# Designing a minibinder against an anti-sigma factor antagonist from Spartinivicinus

The most distinctive feature of this site is a leucine on a target helix, which more of the starting binder's side chains touch than any other target residue. The target is an anti-sigma factor antagonist from Spartinivicinus, possibly one domain of a longer protein. The binding effects and structures below all come from computation; none has been measured.

Target sequence: MGQVFRVSEKHSFYLVKLHFDLDYKTSSPLMLRLNRLLADLNKDLVIDLSTVSYIDSAGLRVLLCLCKLVRGQGRQAFLMGLNSQPYGLIKLTKMAQHFHLIESVEQYYDICSALR

Starting binder, a 68-residue minibinder: MSKEEIAEELIKMKDKASREEFAEYLVDVFSKFNPGAAEELKKVLKGFKNKDSQLKFFLSLIDIFLDQ

Backbone model:
């Protein structure tokens, strides 16, 4: 478990802030913890990636799995603050359409207003 | 062609090529997987400090396509 991340519950979403690279070493433990945390939660998910400088294929698969989990509950997943390398991987693999990409929590609220 | 065979070939090319030549080679190889994304890969590769980091990223990238 040596990786620390923060989960904050807000009125309409959970905010998950990650502080480490998403790679083969970090992805399985993260997925297990978040899968259990999110299994019975009925809110949107915002993943703050602003302090994550690197993701690989294992990390991307975790983000996709979390998106599928949240969508299976009738909710939406958002990736916030993508840095250039993580954004590049998502774009190069044609995965951008699976997520709402935002820069701030204010944009989350804007999108949620428009979707309603 | 297996992921291991691709990696061995890329390591050989890395050791022979200049940094610019190696980046161009990676873009050429990637065009077989995603022909429309050459310019985006060029941009991403510029963000790495050296050829080893570029190779590590590239192998992770193609792993997604080879894994189906």
């Amino acid at each position: 478990m040596g990786q620390v991340f923060r989960v904050s519950e807000k009125h309409s979403f959970y905010l998950v802030k990650l502080h480490f690279d998403l790679d083969y070493k970090t992805s399985s433990p993260l997925m297990l913890r978040l899968n259990r945390l999110l299994a019975d939660l009925n809110k949107d998910l915002v993943i703050d990636l602003s302090t994550v400088s690197y993701i690989d294929s294992a990390g991307l698969r975790v983000l996709l799995c979390l998106c599928k989990l949240v969508r299976g509950q009738g909710r939406q997943a958002f990736l916030m603050g993508l840095n250039s390398q993580p954004y590049g991987l998502i774009k190069l693999t044609k995965m951008a359409q699976h997520f709402h990409l935002i820069e701030s929590v204010e944009q989350y609220y804007d999108i949620c207003s428009a979707l309603r | 062609m297996s992921k291991e065979e691709i990696a061995e070939e890329l390591i050989k090319m890395k050791d022979k090529a200049s940094r610019e030549e190696f980046a161009e080679y990676l873009v050429d190889v990637f065009s077989k997987f995603n022909p429309g994304a050459a310019e985006e890969l060029k941009k991403v590769l510029k963000g790495f400090k050296n050829k080893d980091s570029q190779l590590k990223f590239f192998l992770s990238l193609i792993d997604i396509f080879l894994d189906q």

That leucine is Leu92 of the target. In the starting model, binder residues Phe30, Asn34, Glu40, Leu41, Val44, Phe57 and Leu61 all contact it. Around it the target offers more greasy surface at Leu89, a small residue at Gly88, and polar or charged neighbours: Asp56, Ser57, Arg61, Lys91 and Thr93. Binder helices 2 and 3 and the loop between them address the Leu92 side, while helix 4 runs past Tyr54, Ser57, Leu89 and Thr93. Each variant below is compared with the parent sequence, meaning the best design at that point.

## Glu40Ser, Phe57His and Ile64Ser

It is the trio Glu40Ser, Phe57His and Ile64Ser whose consequences for binding are reported here: binding is predicted to worsen greatly. In the parent sequence, Glu40 on helix 3 forms a salt bridge with target Lys91 and also touches Leu92. On helix 4, Phe57 lies against Gln85, Leu89 and Leu92, and Ile64 against Ser57, Leu89 and Thr93. The variant's interface cannot be modelled reliably, so its new contacts are unknown. The mutations remove one charge and two greasy side chains, which probably hurts, but their shares cannot be separated. The parent sequence stays.

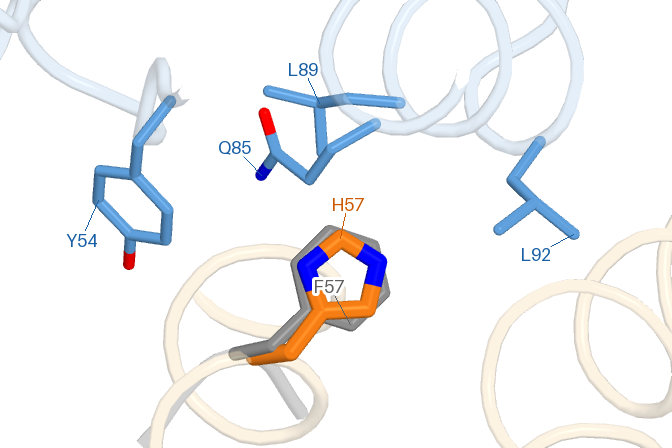
Phe57His laid onto the earlier design's pose, with the old side chain gray, the new one orange, and target residues Tyr54, Gln85, Leu89 and Leu92 blue. Here and below, any dashes link polar atoms that lie close in one sampled model; the discussion ignores those that don't recur across predictions.

## Phe30Ala

With Phe30Ala applied, binding to the target is presumably reduced. Phe30 sits on helix 2 of the binder, where its aromatic ring rests against target Leu92. Alanine keeps only a methyl group in that place, and the model gives no dependable picture of how the altered binder sits. The likely reason for the loss is size: a large greasy side chain covers Leu92 far better than a small one. The mutation is not carried forward.

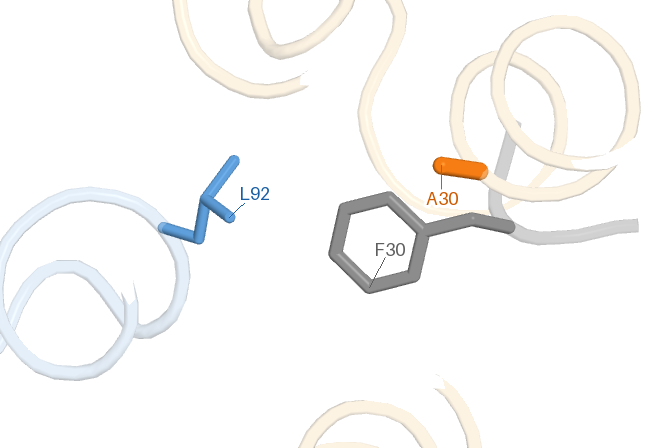
Phe30Ala beside target residue Leu92.

## Leu61Lys

Leu61Lys is worth a look, because it is predicted to impair binding to the target severely. Leu61 belongs to helix 4 and contacts target Leu89 and Leu92, two greasy neighbours. Lysine is long enough to reach in the same direction but ends in a positive charge. No trustworthy interface is predicted for it, so where the lysine goes is unclear. The inference is that a charge is poorly suited to a place lined by leucines. The parent sequence remains as it was.

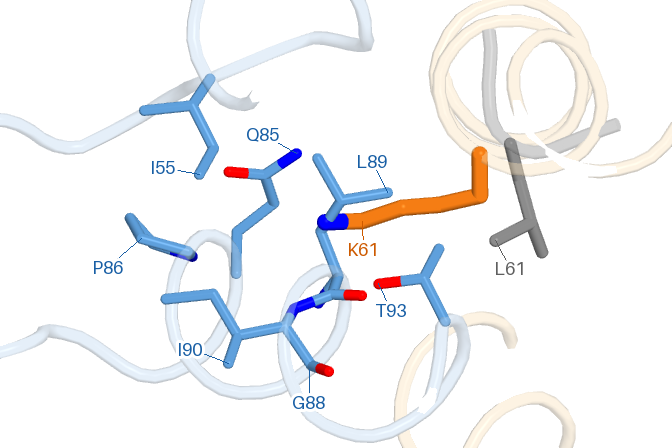
Leu61Lys laid onto the earlier design's pose, near target residues Leu89, Gly88 and Thr93.

## Lys56Arg, Ser60Gln and Ile64Leu

Carrying Lys56Arg, Ser60Gln and Ile64Leu, the binder is expected to bind worse than the parent sequence. All three positions lie on helix 4. Lys56 has only a glancing contact with target Tyr54. Ser60 does more, touching Asp56 and hydrogen-bonding to the backbone of Ser57, while Ile64 meets Ser57, Leu89 and Thr93. The replacement contacts are not predicted with confidence. Glutamine is bulkier than serine, which may disturb the fit beside Ser57, though either of the other mutations could also contribute. None of the three is kept.

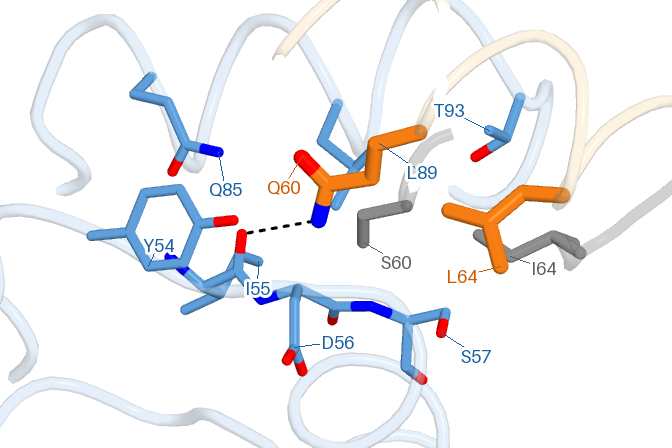
Ser60Gln and Ile64Leu near target residues Asp56, Ser57, Leu89 and Thr93.

## Phe30Leu, Ser60Arg and Leu61Phe

The complex formed by the target and the binder bearing Phe30Leu, Ser60Arg and Leu61Phe is likely much looser than with the parent sequence. Before the change, Phe30 covers target Leu92, Ser60 hydrogen-bonds to the backbone of Ser57, and Leu61 touches Leu89 and Leu92. Afterwards, no contact at these positions can be stated with confidence. Two of the new side chains, arginine and phenylalanine, are larger than those they replace, so crowding on helix 4 is a possible cause. The variant does not say which mutation matters most, and the parent sequence is retained.

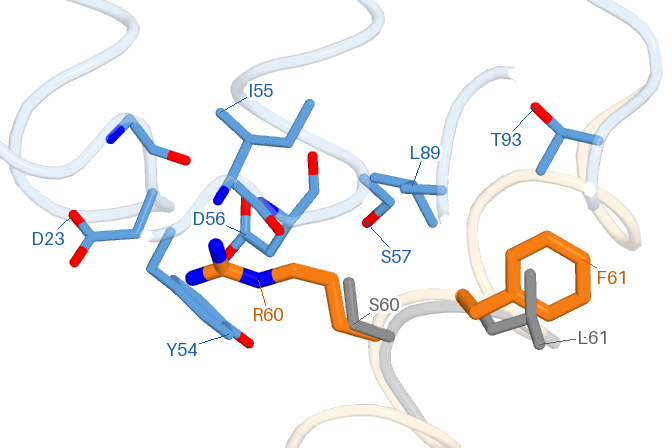
Ser60Arg and Leu61Phe laid onto the earlier design's pose, near target residues Asp56, Ser57, Leu89 and Thr93.

## Ser53Arg

It is Ser53Arg whose consequences for binding are reported here: binding is predicted to improve. Position 53 is on helix 4, yet neither the original serine nor the new arginine holds a lasting contact with the target. The interface therefore offers no explanation for the gain. An effect on the binder itself is conceivable, but nothing in the contacts shows one. Ser53Arg is carried forward, and the parent sequence now has Arg53.

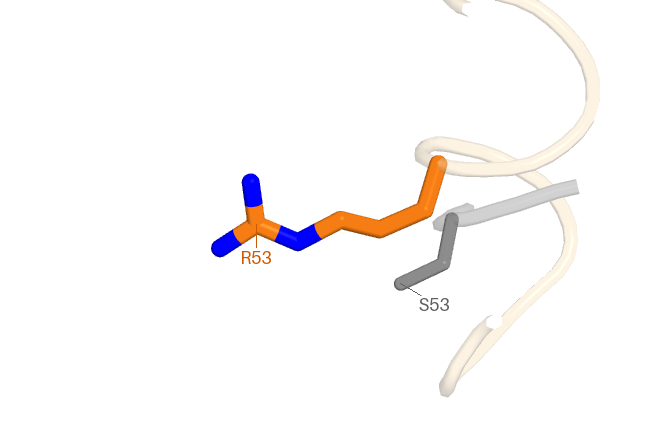
Ser53Arg on the binder, with no target residue close enough to be drawn.

## Lys56Ser

With Lys56Ser applied, binding to the target is presumably reduced. In the current model, Lys56 on helix 4 has no lasting target contact, and Ser56 gains only a slight one with Tyr54. The other differences are mixed. Binder Asp63 picks up a hydrogen bond to target Ser57 and Ile64 reaches Leu60, while Val44 loses Gly88 and Ser60 loses a hydrogen bond to Ser57. These shifts do not clearly account for the result. Lys56 stays.

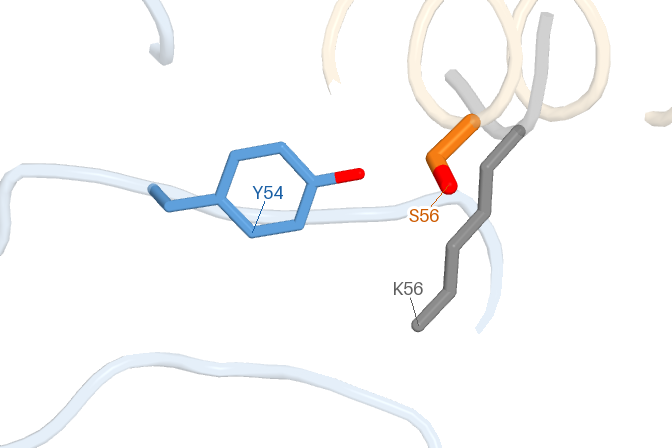
Lys56Ser beside target residue Tyr54.

## Leu41Tyr

Leu41Tyr is worth a look, because it is predicted to impair binding to the target badly. Leu41 sits on helix 3 and lies against target Leu92, next in sequence to Glu40, which engages Lys91. Tyrosine is both larger and more polar than leucine, and the interface it would make is not modelled with any certainty. Its extra bulk probably does not suit the space that leucine fills beside Leu92. The parent sequence is unchanged.

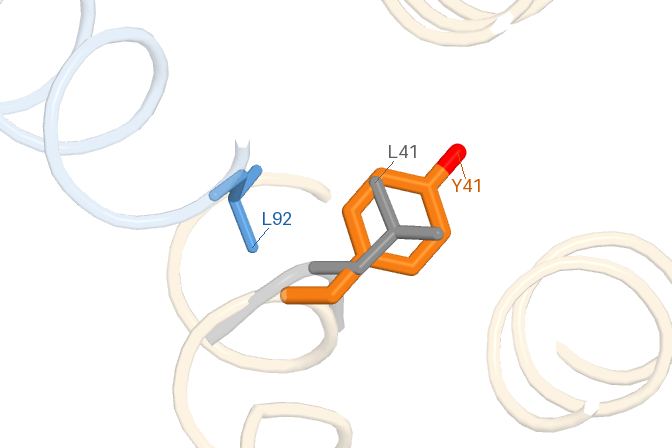
Leu41Tyr beside target residue Leu92.

## Val44Ala, Phe57Val and Ser60Ala

Carrying Val44Ala, Phe57Val and Ser60Ala, the binder is expected to bind far worse than the parent sequence. Val44, on helix 3, touches target Gly88. Phe57 covers Tyr54, Leu89 and Leu92, and Ser60 hydrogen-bonds to Ser57, including its backbone. The model of the variant is too uncertain to show what replaces these contacts. Every mutation here shortens a side chain, and alanine cannot make the serine's hydrogen bonds, so lost contact is the likely theme. The blame cannot be divided among the three, and all are dropped.

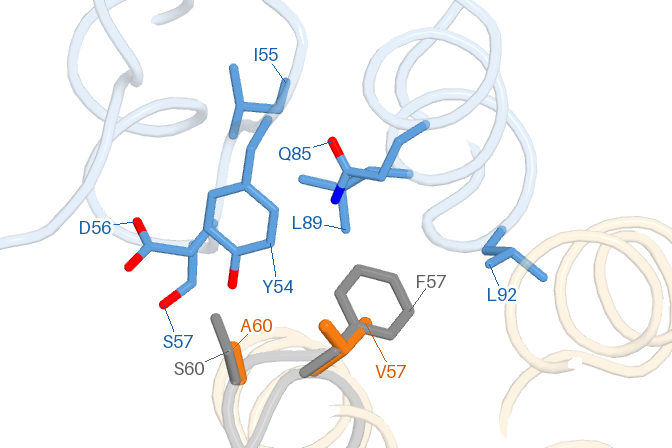
Phe57Val and Ser60Ala laid onto the earlier design's pose, near target residues Tyr54, Ser57, Leu89 and Leu92.

## Phe30Ile, Asn34Trp and Ile64Asn

The complex formed by the target and the binder bearing Phe30Ile, Asn34Trp and Ile64Asn is likely much looser than with the parent sequence. Phe30 rests on target Leu92. Asn34, in the loop after helix 2, hydrogen-bonds to the backbone of Leu92 and touches Lys94. Ile64 lies against Ser57 and Thr93. None of the new side chains can be placed with assurance. Asparagine brings polarity where isoleucine made greasy contact, which may be part of the problem, but the three effects are not isolated. The parent sequence stands.

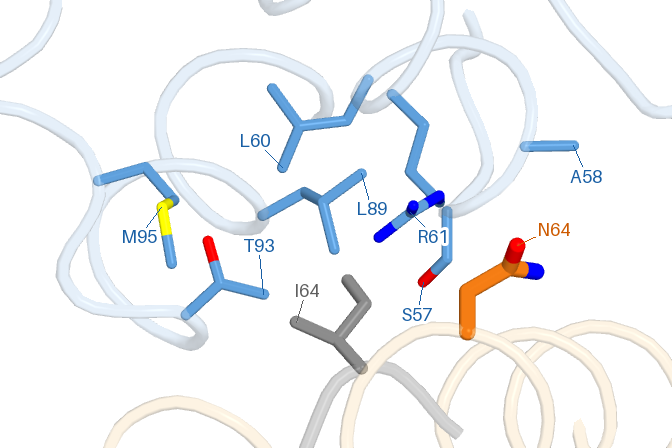
Ile64Asn near target residues Ser57, Leu60, Arg61 and Thr93.

## Phe30Tyr

It is Phe30Tyr whose consequences for binding are reported here: binding is predicted to worsen. The phenylalanine on helix 2 lies against target Leu92; the tyrosine instead hydrogen-bonds to the backbone of Leu92. Elsewhere, binder Ile64 gains contact with Leu89, while Phe65 loses Thr93. With a polar contact gained and greasy contact given up at position 30, the balance is hard to read, and the contacts do not settle why the prediction falls. Phe30 is kept.

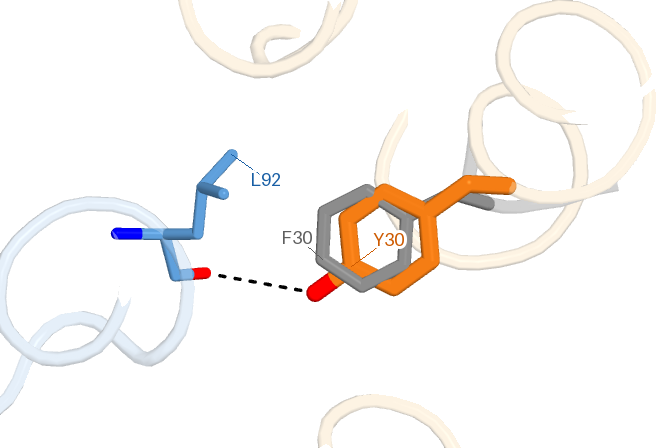
Phe30Tyr beside target residue Leu92.

## Glu40Trp

With Glu40Trp applied, binding to the target is presumably reduced by a wide margin. Glu40, on helix 3, touches target Gly88, Lys91 and Leu92 and forms a salt bridge with Lys91. Tryptophan offers a large aromatic surface but no negative charge, and its own contacts cannot be predicted reliably. Losing the charge that pairs with Lys91 is the most plausible cause. Glu40 remains in the parent sequence.

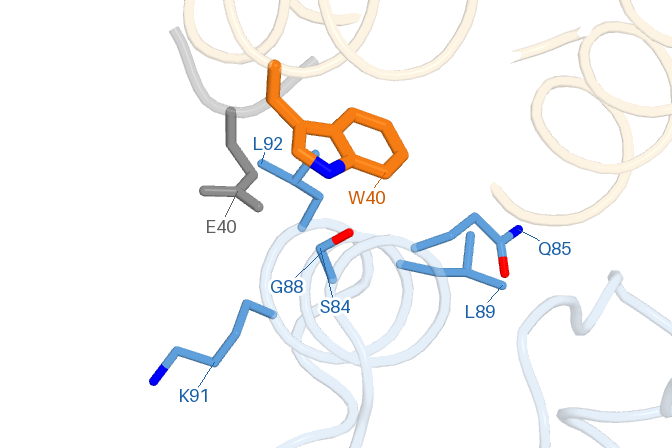
Glu40Trp near target residues Gly88, Lys91 and Leu92.

## Phe57Ile

Phe57Ile is worth a look, because it is predicted to impair binding to the target severely. Here the mutation stands alone. Phe57 on helix 4 spans target Tyr54, Leu89 and Leu92, linking the aromatic and the leucine parts of the site. Isoleucine is still greasy but smaller and not aromatic, and no firm interface is modelled with it. The inference is that greasiness alone is not enough here and that the large ring matters. Phe57 is retained.

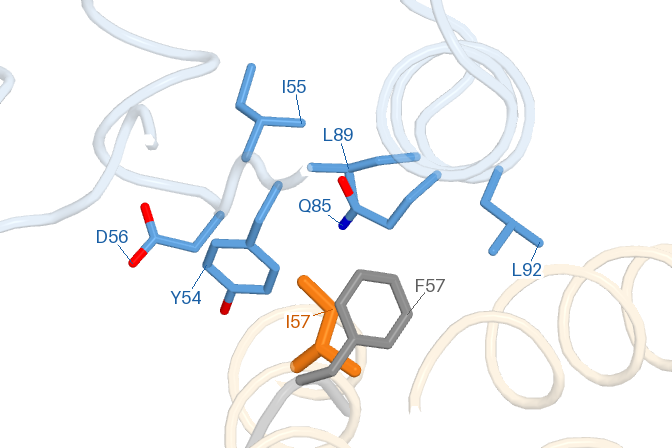
Phe57Ile near target residues Tyr54, Leu89 and Leu92.

## Phe30Tyr, Leu61Ile and Phe65Leu

Carrying Phe30Tyr, Leu61Ile and Phe65Leu, the binder is expected to bind far better than the parent sequence. Tyr30 keeps its contact with target Leu92 and adds a hydrogen bond to that residue's backbone. Ile61 holds Leu92 and reaches Thr93, and Leu65 still touches Thr93. Asp63 also gains Ser57, although Asn34 gives up its hydrogen bond to the backbone of Leu92. Since Phe30Tyr alone is predicted to weaken binding, the gain presumably needs Leu61Ile, Phe65Leu or the combination. All three mutations are carried forward alongside Arg53.

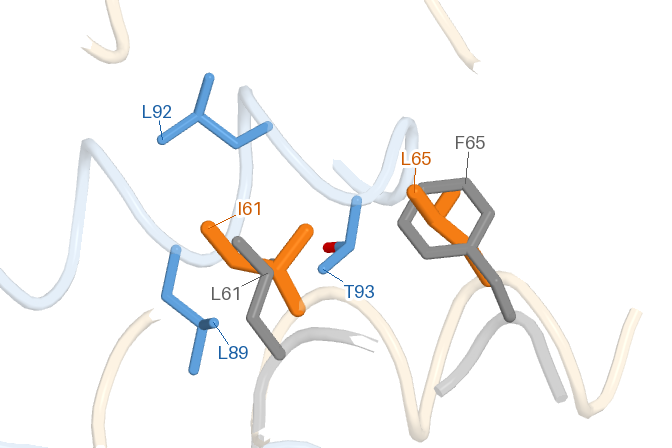
Leu61Ile and Phe65Leu near target residues Leu89, Leu92 and Thr93.

## Asp67Ala

The complex formed by the target and the binder bearing Asp67Ala is likely looser than with the parent sequence. Asp67, near the end of helix 4, makes a salt bridge with target Arg61. Alanine has no charge and keeps no lasting contact there. Ile64 also shifts, gaining Leu89 but losing Arg61. The simplest inference is that the lost charge pairing costs binding. Asp67 stays.

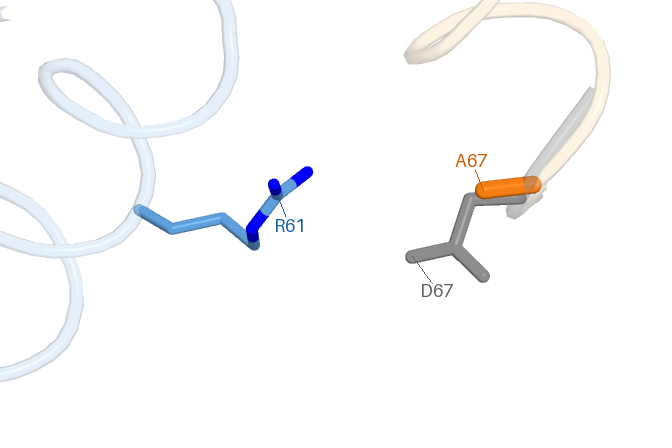
Asp67Ala beside target residue Arg61.

## Ile61Met

It is Ile61Met whose consequences for binding are reported here: binding is predicted to worsen greatly. Ile61, on helix 4, touches target Leu92 and Thr93, and so does Met61. The only other change is at Ile64, which exchanges Arg61 for Leu89. The contacts therefore do not explain so large a drop; a poorer fit of methionine's longer, more flexible chain is possible but not shown. Ile61 is kept.

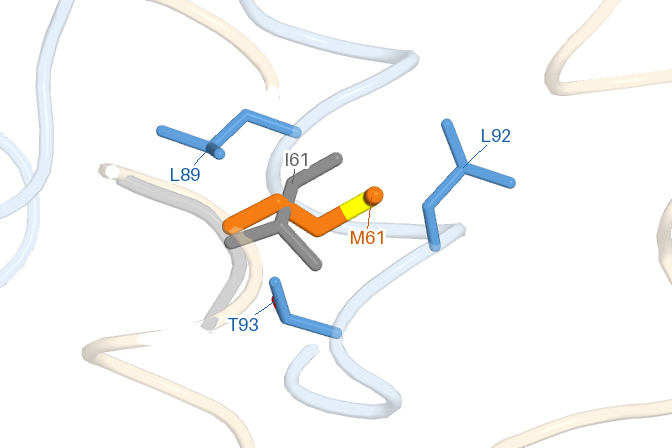
Ile61Met near target residues Leu89, Leu92 and Thr93.

## Ala37Leu

With Ala37Leu applied, binding to the target is presumably enhanced. Position 37 is in the loop between helices 2 and 3, where alanine only grazes target Leu92. Leucine lies against both Leu92 and Lys91. The larger greasy side chain likely helps by covering more of the surface around Leu92. Ala37Leu is carried forward into the parent sequence.

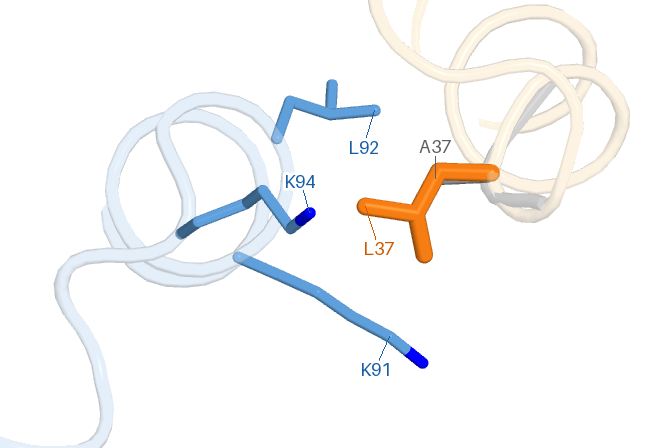
Ala37Leu near target residues Lys91, Leu92 and Lys94.

## Lys56Ser in the updated parent sequence

Lys56Ser is worth a look, because it is not predicted to move binding to the target appreciably. In this parent sequence Lys56 does lie against target Tyr54, whereas Ser56 makes only slight contact with it. The same mutation was predicted to be harmful in the earlier background, so its effect seems to depend on the surrounding sequence. The contact with Tyr54 appears to contribute little here. Lys56 is retained.

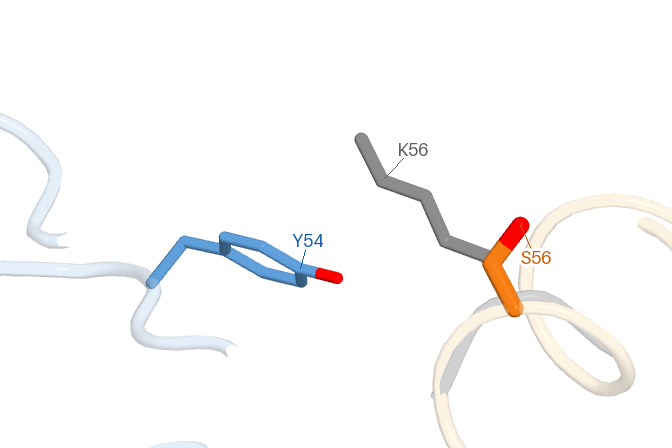
Lys56Ser beside target residue Tyr54, in the updated parent sequence.

## The best design and what this target wants

The best design overall carries Phe30Tyr, Ala37Leu, Ser53Arg, Leu61Ile and Phe65Leu, and is predicted to bind far better than the starting binder.

Final binder: MSKEEIAEELIKMKDKASREEFAEYLVDVYSKFNPGLAEELKKVLKGFKNKDRQLKFFLSIIDILLDQ

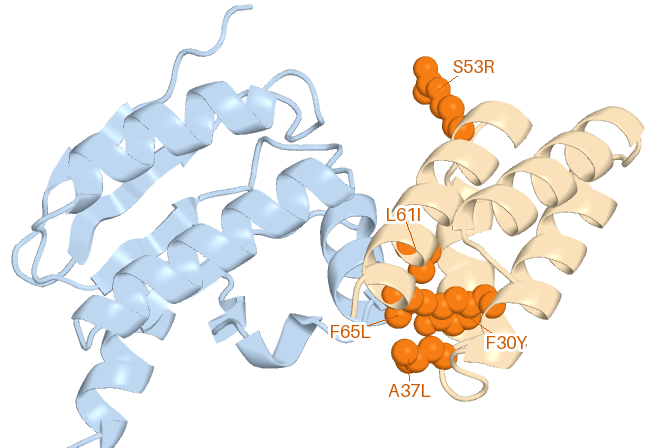
The whole final complex, with the target pale blue, the binder pale orange, and the side chains that differ from the start shown as orange spheres.

The predictions favor a binder that surrounds target Leu92 with well-fitted greasy side chains. Position 57 wants phenylalanine: isoleucine alone is predicted to be very costly, and histidine and valine fail in combinations. Position 41 favors leucine over tyrosine, and position 37 gains from leucine. Position 61 is demanding, with isoleucine in the best design and lysine and methionine both strongly disfavored. Position 30 wants a large aromatic: alanine is predicted to weaken binding, while tyrosine does well only alongside Leu61Ile and Phe65Leu.

Charge matters at the edges. The predictions favor keeping Glu40 opposite target Lys91 and Asp67 opposite Arg61. Ser60, which hydrogen-bonds to the backbone of Ser57, and Ile64 are best left alone, though with less certainty, because their replacements were only tried together with others. The same doubt covers Val44 and Asn34.

What to avoid, then, is charge against the leucines, loss of the acidic residues that pair with Lys91 and Arg61, and the assumption that one greasy side chain can stand in for another. Ser53Arg adds a caution of its own: a predicted gain can come from a position that does not touch the target.